Side-chain choices for a minibinder against a bacterial oxidoreductase

A binder for this site on a bacterial oxidoreductase has to cover a largely helical surface where leucines and tyrosines lie among arginines and acidic residues. The chemical problem is to bury the nonpolar parts without leaving the charged groups beside them short of water or a partner. All structures and changes in binding described here are computed, not measured.

Target sequence: MQKIIKDREIVDDNWQHLDDEAALVAGNITVSITRWQEQHETLSRHEGGLGIRLSGDDPLEEIVPDLDRFQLVVLLFPVFTDGRCYSYARLLRDRYHFKGEIRAQGDVLYDQLFYMSQCGINSFELANPNRLVQALAAFDAFSESYQATVLRPEPLYRRR

Starting binder, 93 residues: GGLTSFKGVTKEEAEKIIRDYKKKSKKPLMVFVDVIDKKGKIHNFVALSTDNPKLKKRFYSFGNNAKNLEELFKKVKEVDDIEEIDVTILELR

Predicted complex (target, then binder):
Amino acid sequence: MQKIIKDREIVDDNWQHLDDEAALVAGNITVSITRWQEQHETLSRHEGGLGIRLSGDDPLEEIVPDLDRFQLVVLLFPVFTDGRCYSYARLLRDRYHFKGEIRAQGDVLYDQLFYMSQCGINSFELANPNRLVQALAAFDAFSESYQATVLRPEPLYRRR
Amino acid sequence: GGLTSFKGVTKEEAEKIIRDYKKKSKKPLMVFVDVIDKKGKIHNFVALSTDNPKLKKRFYSFGNNAKNLEELFKKVKEVDDIEEIDVTILELR
Repeated sequence: MQKIIKDREIVDDNWQHLDDEAALVAGNITVSITRWQEQHETLSRHEGGLGIRLSGDDPLEEIVPDLDRFQLVVLLFPVFTDGRCYSYARLLRDRYHFKGEIRAQGDVLYDQLFYMSQCGINSFELANPNRLVQALAAFDAFSESYQATVLRPEPLYRRR
Repeated sequence: GGLTSFKGVTKEEAEKIIRDYKKKSKKPLMVFVDVIDKKGKIHNFVALSTDNPKLKKRFYSFGNNAKNLEELFKKVKEVDDIEEIDVTILELR
């Protein structure tokens, strides 16, 4: 069972990401948008938690009618500079009012966690899972520095 | 604070919002423009307000990312049959 950062805590991940060819299993599962579209009726009967994975190449608009069925949306970052899924996070929260978990997966670097969280992403599978403690510490430090340089222009040491 | 959203704006309003924000802000910006066309298709565009090489290395991308704000405005203008535009502006460190 892998560990992830969720809501600024390190927690056990209780989701299973199923490849398109994998048999359905009990519990909390995610599937690709392609698998969802091809097996919609079967997946709709799944009794565990259901999540969907998509990248910036995938048409978010095609799953909007089904958002109330998902407890988790996984946004794939195939490279850390791909900004398209930041937009998808904003749309999910602001336009489509998705209240479930939004997760970043793939090439997820620790110094981007704060900006991802500002866009509505609240859980993170890091590119290097051995660095979760360092990443969370960096996330907290980045948030503090951001407040000092963007939100409160006085130096951080003067906030104490 | 550091992130501001403007929903359901016109092309002209989006450009004005972004230019006015850049003029008043002392921080580099990451600008998101999400265009929904009348067929319901989402066209998402992202650009930085700065040529700062450290920020471009972190956030410059391929695909729908624009090289600068002027390219972003051009890409938005090229979308046919626009239904809605959402603008999100994130101030960077």

The binder lays a β-sheet across the site. Its F32, D34, N44 and V46 face the target helix around Y86 and S87, its I36 and E84 meet target R95, and its C-terminal residues gather around target Y115. Each candidate is made from the working design, meaning the best design so far, and is compared with it.

The first candidate carries L90→I and is predicted to match the working design in binding the target. The leucine, on binder strand 4, rests against target Y115 and Q118, whereas isoleucine keeps only Y115. Elsewhere, binder E84 adds packing against target R95. The Q118 contact appears to be either dispensable or offset, and the substitution is not kept.

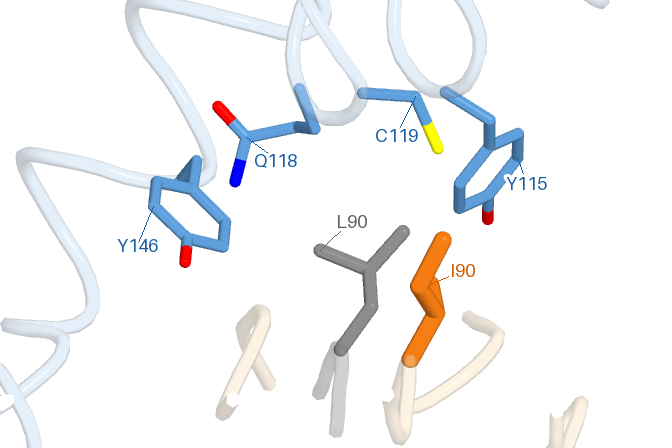
L90→I beside target Y115, Q118, C119 and Y146, with the old side chain in gray, the new one in orange and target residues in blue. Only one of the repeated predictions is pictured each time, with dashes for its possible hydrogen bonds; the discussion ignores those that don't recur across predictions.

Carrying F59→P, the binder is expected to bind about as well as the working design. The phenylalanine in binder helix 2 lies against target Y115. With proline the pose shifts, position 59 meets target D111, and binder R58 picks up target L109. These contacts may make up for the lost ring. The working design retains F59.

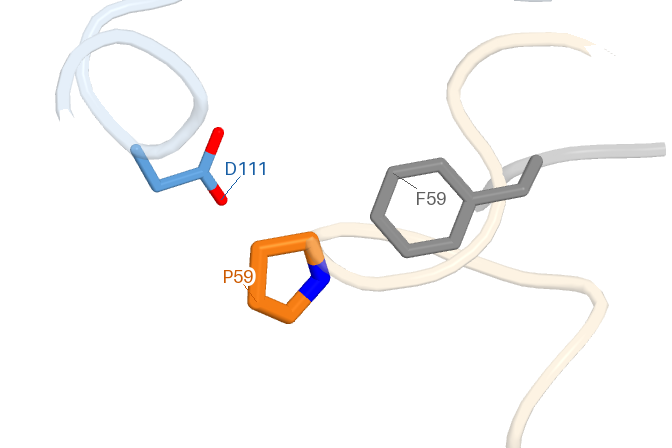
F59→P near target D111, with the old binder laid onto the new pose.

The verdict on F32→I with N44→T is poorer predicted binding. On binder strand 2, F32 touches target Y86, S87 and C119, while isoleucine touches G83 and Y86. On strand 3, threonine keeps the asparagine's contact with target R84 but loses S87. The pose shifts and binder F59 gains target T81, but binder D34 leaves target L91, binder I42 leaves target E61, and binder R58 loses its salt bridge to target D111. The two β-branched residues may seat the sheet differently, though their effects cannot be separated. Neither is kept.

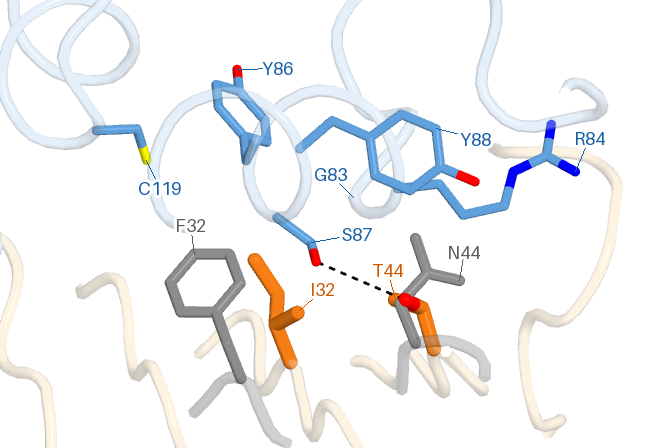
F32→I and N44→T among target G83, R84, Y86, S87, Y88 and C119.

Next is the binder carrying F32→Y, which is predicted to fall far short of the working design. Only a hydroxyl is added to the ring that sits against target Y86, S87 and C119, yet the binder can no longer be placed reliably. A plausible reading is that this spot lacks the room or the hydrogen-bond partner that a buried hydroxyl needs. F32 stays.

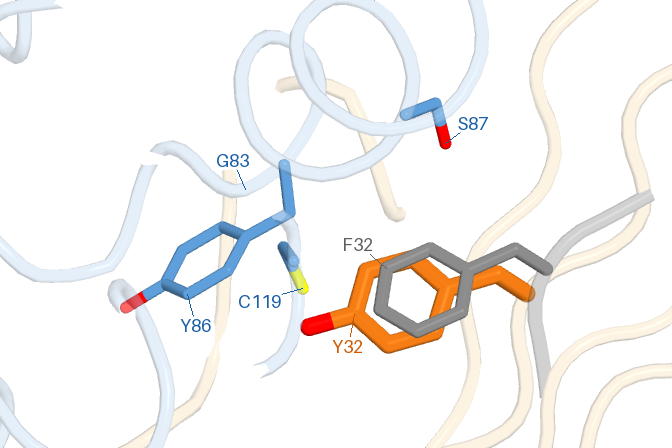
F32→Y with target G83, Y86, S87 and C119.

With E84→R, the binder is expected to be far weaker than the working design. The glutamate on binder strand 4 forms a salt bridge with target R95, and the arginine variant has no dependable pose. Replacing an attractive pair with two positive charges is the likely cause, and the substitution is dropped.

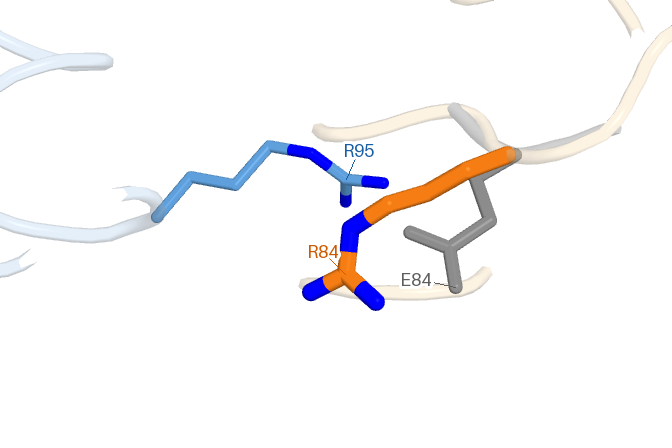
E84→R beside target R95, with the variant laid onto the earlier design's pose.

For I42→K, the prediction is much poorer binding. The isoleucine on binder strand 3 nestles against target L60, E61 and L91, while the lysine variant's placement is uncertain. Although E61 offers an opposite charge, burying an ammonium group beside two leucines probably costs more than any pairing returns. I42 is retained.

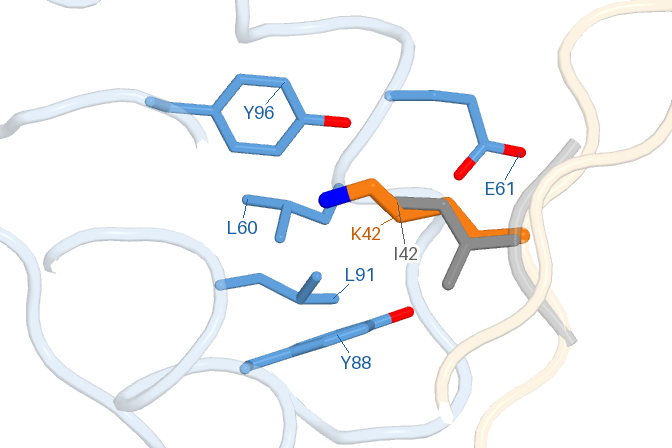
I42→K near target L60, E61, Y88, L91 and Y96, with the variant laid onto the earlier design's pose.

The candidate carrying I42→D is predicted to underperform the working design by a wide margin. Again no trustworthy pose emerges. Aspartate offers little hydrocarbon to target L60 and L91 and could repel target E61. Since both charges fare badly here, the patch seems to call for a nonpolar side chain, and isoleucine stays.

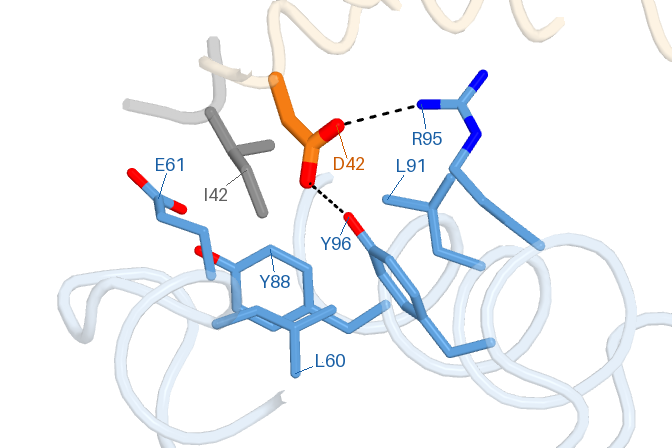
I42→D with target L60, E61, Y88, L91, R95 and Y96.

Carrying S5→H and N44→D, the binder is modelled as far weaker than the working design. S5, on binder strand 1, only grazes target R90 and D94, whereas binder N44 sits against target R84 and S87. The variant cannot be positioned with confidence. A partly buried carboxylate at 44 could be costly even near an arginine, but the histidine may also contribute. Both are discarded.

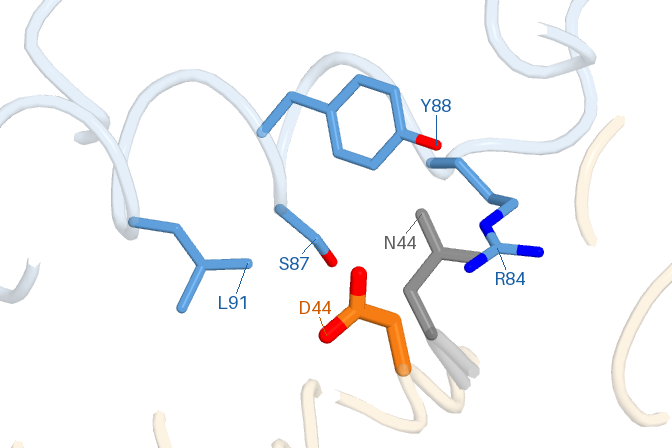
N44→D with target R84, S87, Y88 and L91.

The computed result for N65→Y is essentially unchanged binding. This binder loop residue brushes target T81 as asparagine and settles against target G83 as tyrosine. The added contact brings no evident benefit, perhaps because a loop at the rim stays mobile and exposed. The working design keeps N65.

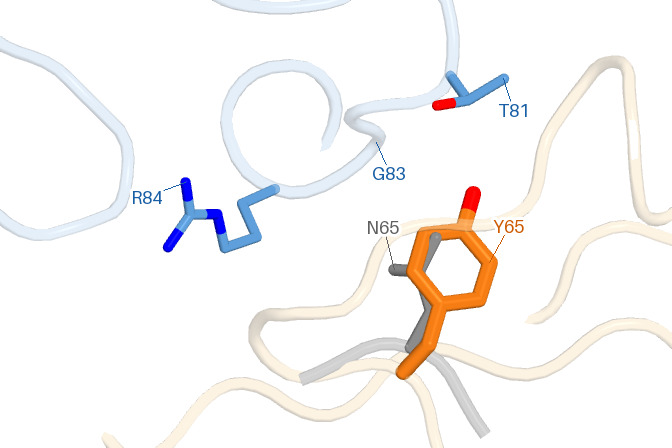
N65→Y near target T81, G83 and R84.

Here the binder carries E84→K and is predicted to underperform the working design. The salt bridge to target R95 gives way to a positive charge close to that arginine, and binder L3 loses its contact with target C119. The penalty is smaller than for E84→R, but both results suggest that a cation is unwelcome opposite R95. Glutamate stays.

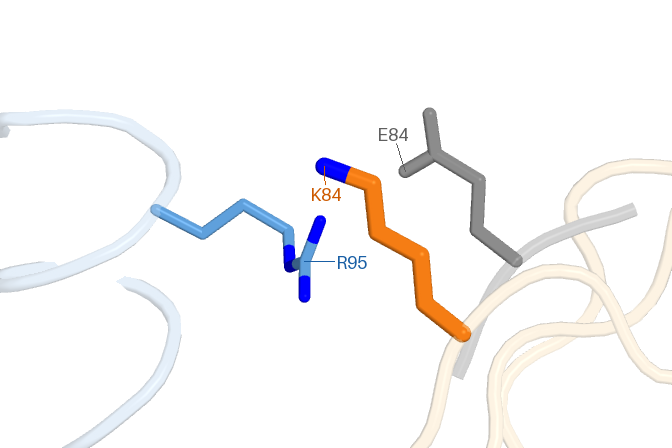
E84→K beside target R95.

With V46→L, the binder is expected to be stronger than the working design. Both side chains reach from binder strand 3 to target G83, and binder F62 now also meets target D82. Glycine leaves a hollow on a helix surface, which the longer leucine plausibly fills more fully. This candidate becomes the working design.

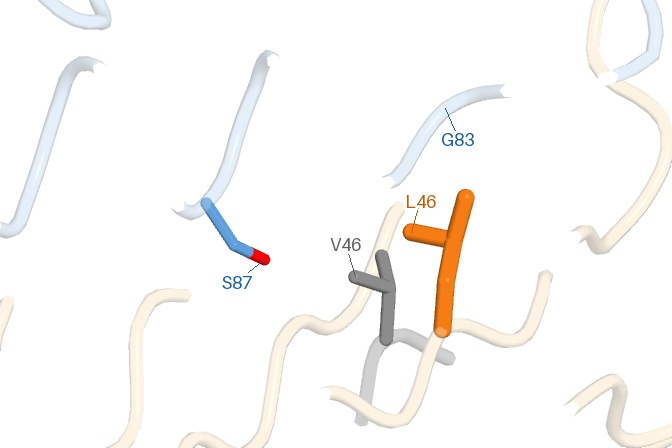
V46→L with target G83 and S87.

The verdict on G8→P is poorer predicted binding. The glycine on binder strand 1 makes only glancing contact with target R158, and proline has no consistent partner. Binder N44 and S61 gain packing against target R84 and T81 respectively, while binder F62 loses target D82. These mixed changes do not clearly explain the result, though proline may strain the strand. G8 is retained.

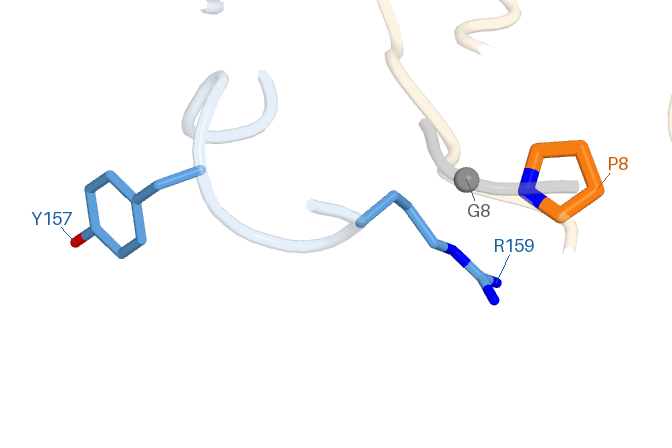
G8→P near target Y157 and R159.

Next is the binder carrying N44→V, which is predicted to outperform the working design. At this stage the strand 3 asparagine lies against target S87 alone, whereas valine reaches R84, S87 and Y88. The gain comes even though binder F62 loses target D82. Valine suits a β-strand and has no polar group to strip of water, which may set it apart from the threonine and aspartate tried in earlier pairs. It joins L46 in the working design.

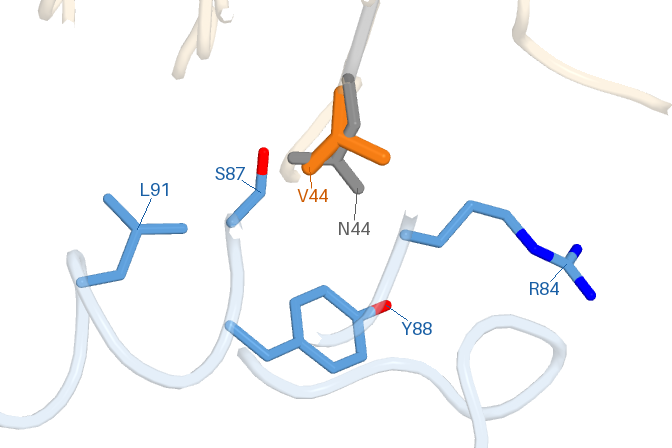
N44→V among target R84, S87, Y88 and L91.

Carrying K7→D, the binder is expected to be far weaker than the working design. The lysine on binder strand 1 donates a hydrogen bond to the backbone of target D94, despite lying near the like charge of target R152. With aspartate, no reliable pose is found. It cannot donate that bond and may repel D94, which would outweigh any relief near R152. K7 stays.

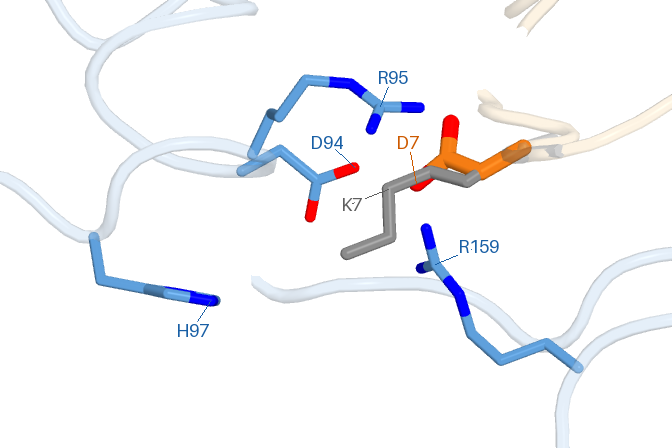
K7→D near target D94, R95, H97 and R159, with the variant laid onto the earlier design's pose.

For F32→I with K41→E, the prediction is much poorer binding. Binder F32 rests on target Y86 and S87, while K41, on binder strand 3, only skims target E61. The variant's pose is too uncertain to read. Isoleucine may fill the ring's space poorly, and glutamate may repel E61, but neither is tested alone. The pair is dropped.

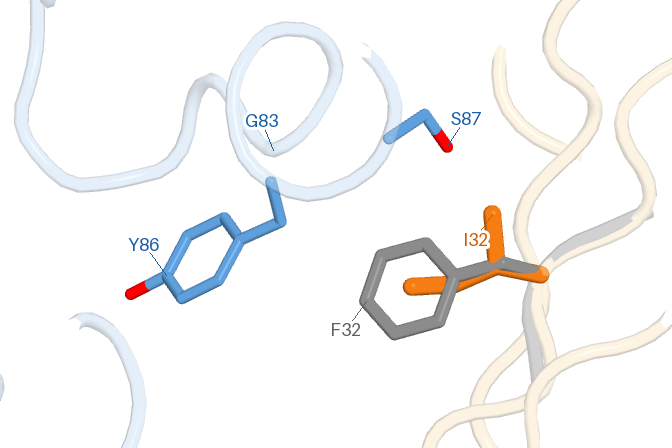
F32→I with target G83, Y86 and S87, the variant laid onto the earlier design's pose.

The candidate carrying G2→L is predicted to bind less well than the working design. In the binder's N-terminal loop, glycine scarcely reaches target Q118, while leucine leans on target Y146. The pose shifts, bringing binder R93 against Y146 too and breaking the hydrogen bond from binder S61 to the backbone of target T81. New packing at one edge may come at the expense of the overall fit. G2 is kept.

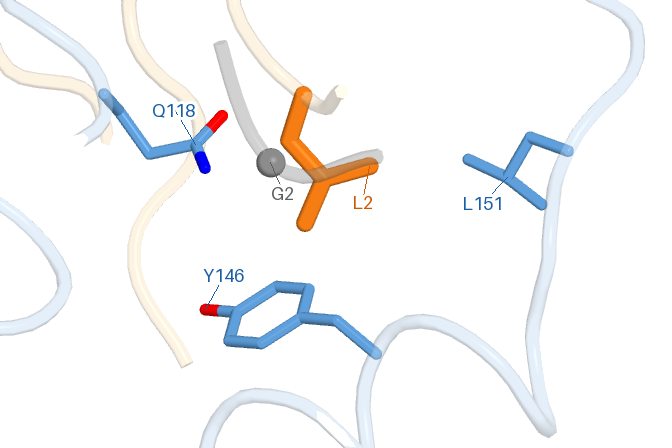
G2→L near target Q118, Y146 and L151.

With F32→M and S61→A, the binder is modelled as stronger than the working design. Methionine on strand 2 keeps target Y86 and exchanges S87 for C119. In binder helix 2, serine's hydrogen bonds to the backbone of target T81 and G83 disappear, leaving alanine in faint contact with target F80. A flexible, unbranched methionine may fit better, or the serine's bonds may do little to repay the loss of water. Neither substitution can be credited alone, and both enter the working design.

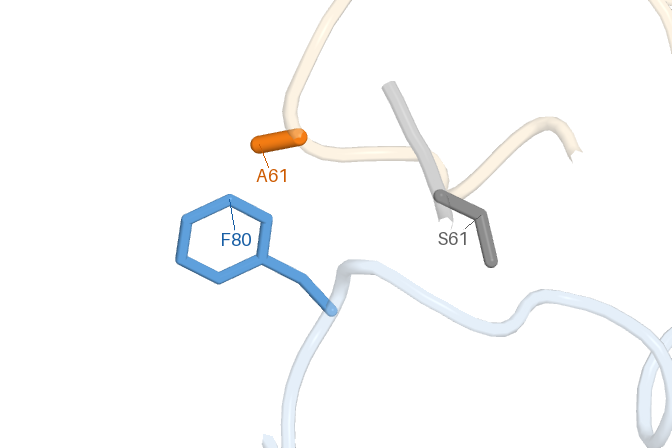
S61→A beside target F80, with the old binder laid onto the new pose.

The computed result for L3→Y with L92→I is poorer binding. On binder strand 1, tyrosine keeps the leucine's packing against target R90 and adds hydrogen bonds to target R90 and D94, but gives up Q118. In the binder's C-terminal loop, either residue at 92 touches target Y115. Exposed hydrogen bonds may be worth less than the lost packing, although the contacts do not settle which substitution is responsible. Neither is adopted.

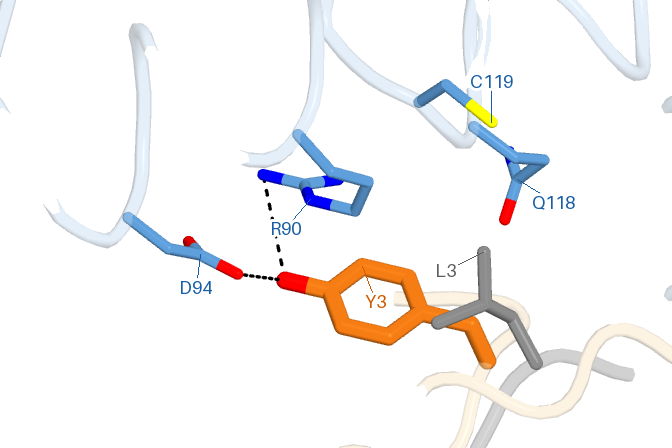
L3→Y with target R90, D94, Q118 and C119.

The best design overall carries F32→M, N44→V, V46→L and S61→A. It is predicted to bind far better than the starting design, and its interface is modelled with confidence.

Final sequence: GGLTSFKGVTKEEAEKIIRDYKKKSKKPLMVMVDVIDKKGKIHVFLALSTDNPKLKKRFYAFGNNAKNLEELFKKVKEVDDIEEIDVTILELR

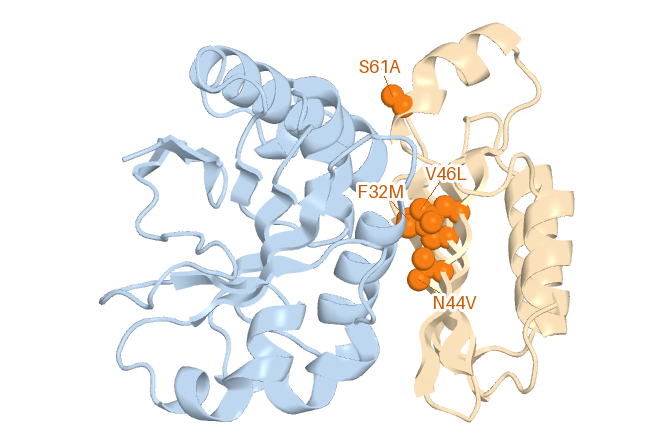
The whole final complex, with the target in pale blue, the binder in pale orange and the side chains that differ from the start as orange spheres.

For this target, the predictions favor a nonpolar strip on the binder's sheet. Binder I42 covers target L60, E61, L91 and Y96, binder V44 meets target R84, S87 and Y88, and binder L46 lies over target G83 and R84. Binder M32 extends the strip to target Y86 and C119, though its advantage is seen only together with A61. Nonpolar residues at binder positions 3, 90 and 92 continue the packing toward target Y115 and Q118, and position 90 accepts leucine or isoleucine.

Around that strip, the predictions favor well-matched polar groups: a lysine at binder position 7 for the backbone of target D94, and an acid at binder position 84 for target R95. In the final model, binder D86 also pairs with R95 and binder D34 hydrogen-bonds to target S87, although neither is varied. The choices to avoid in the binder are a charge at 42, a cation at 84, aspartate at 7, tyrosine at 32, proline at 8 and leucine at 2. Isoleucine at 32, threonine or aspartate at 44 and tyrosine at 3 also look unfavorable, but that evidence comes only from paired substitutions.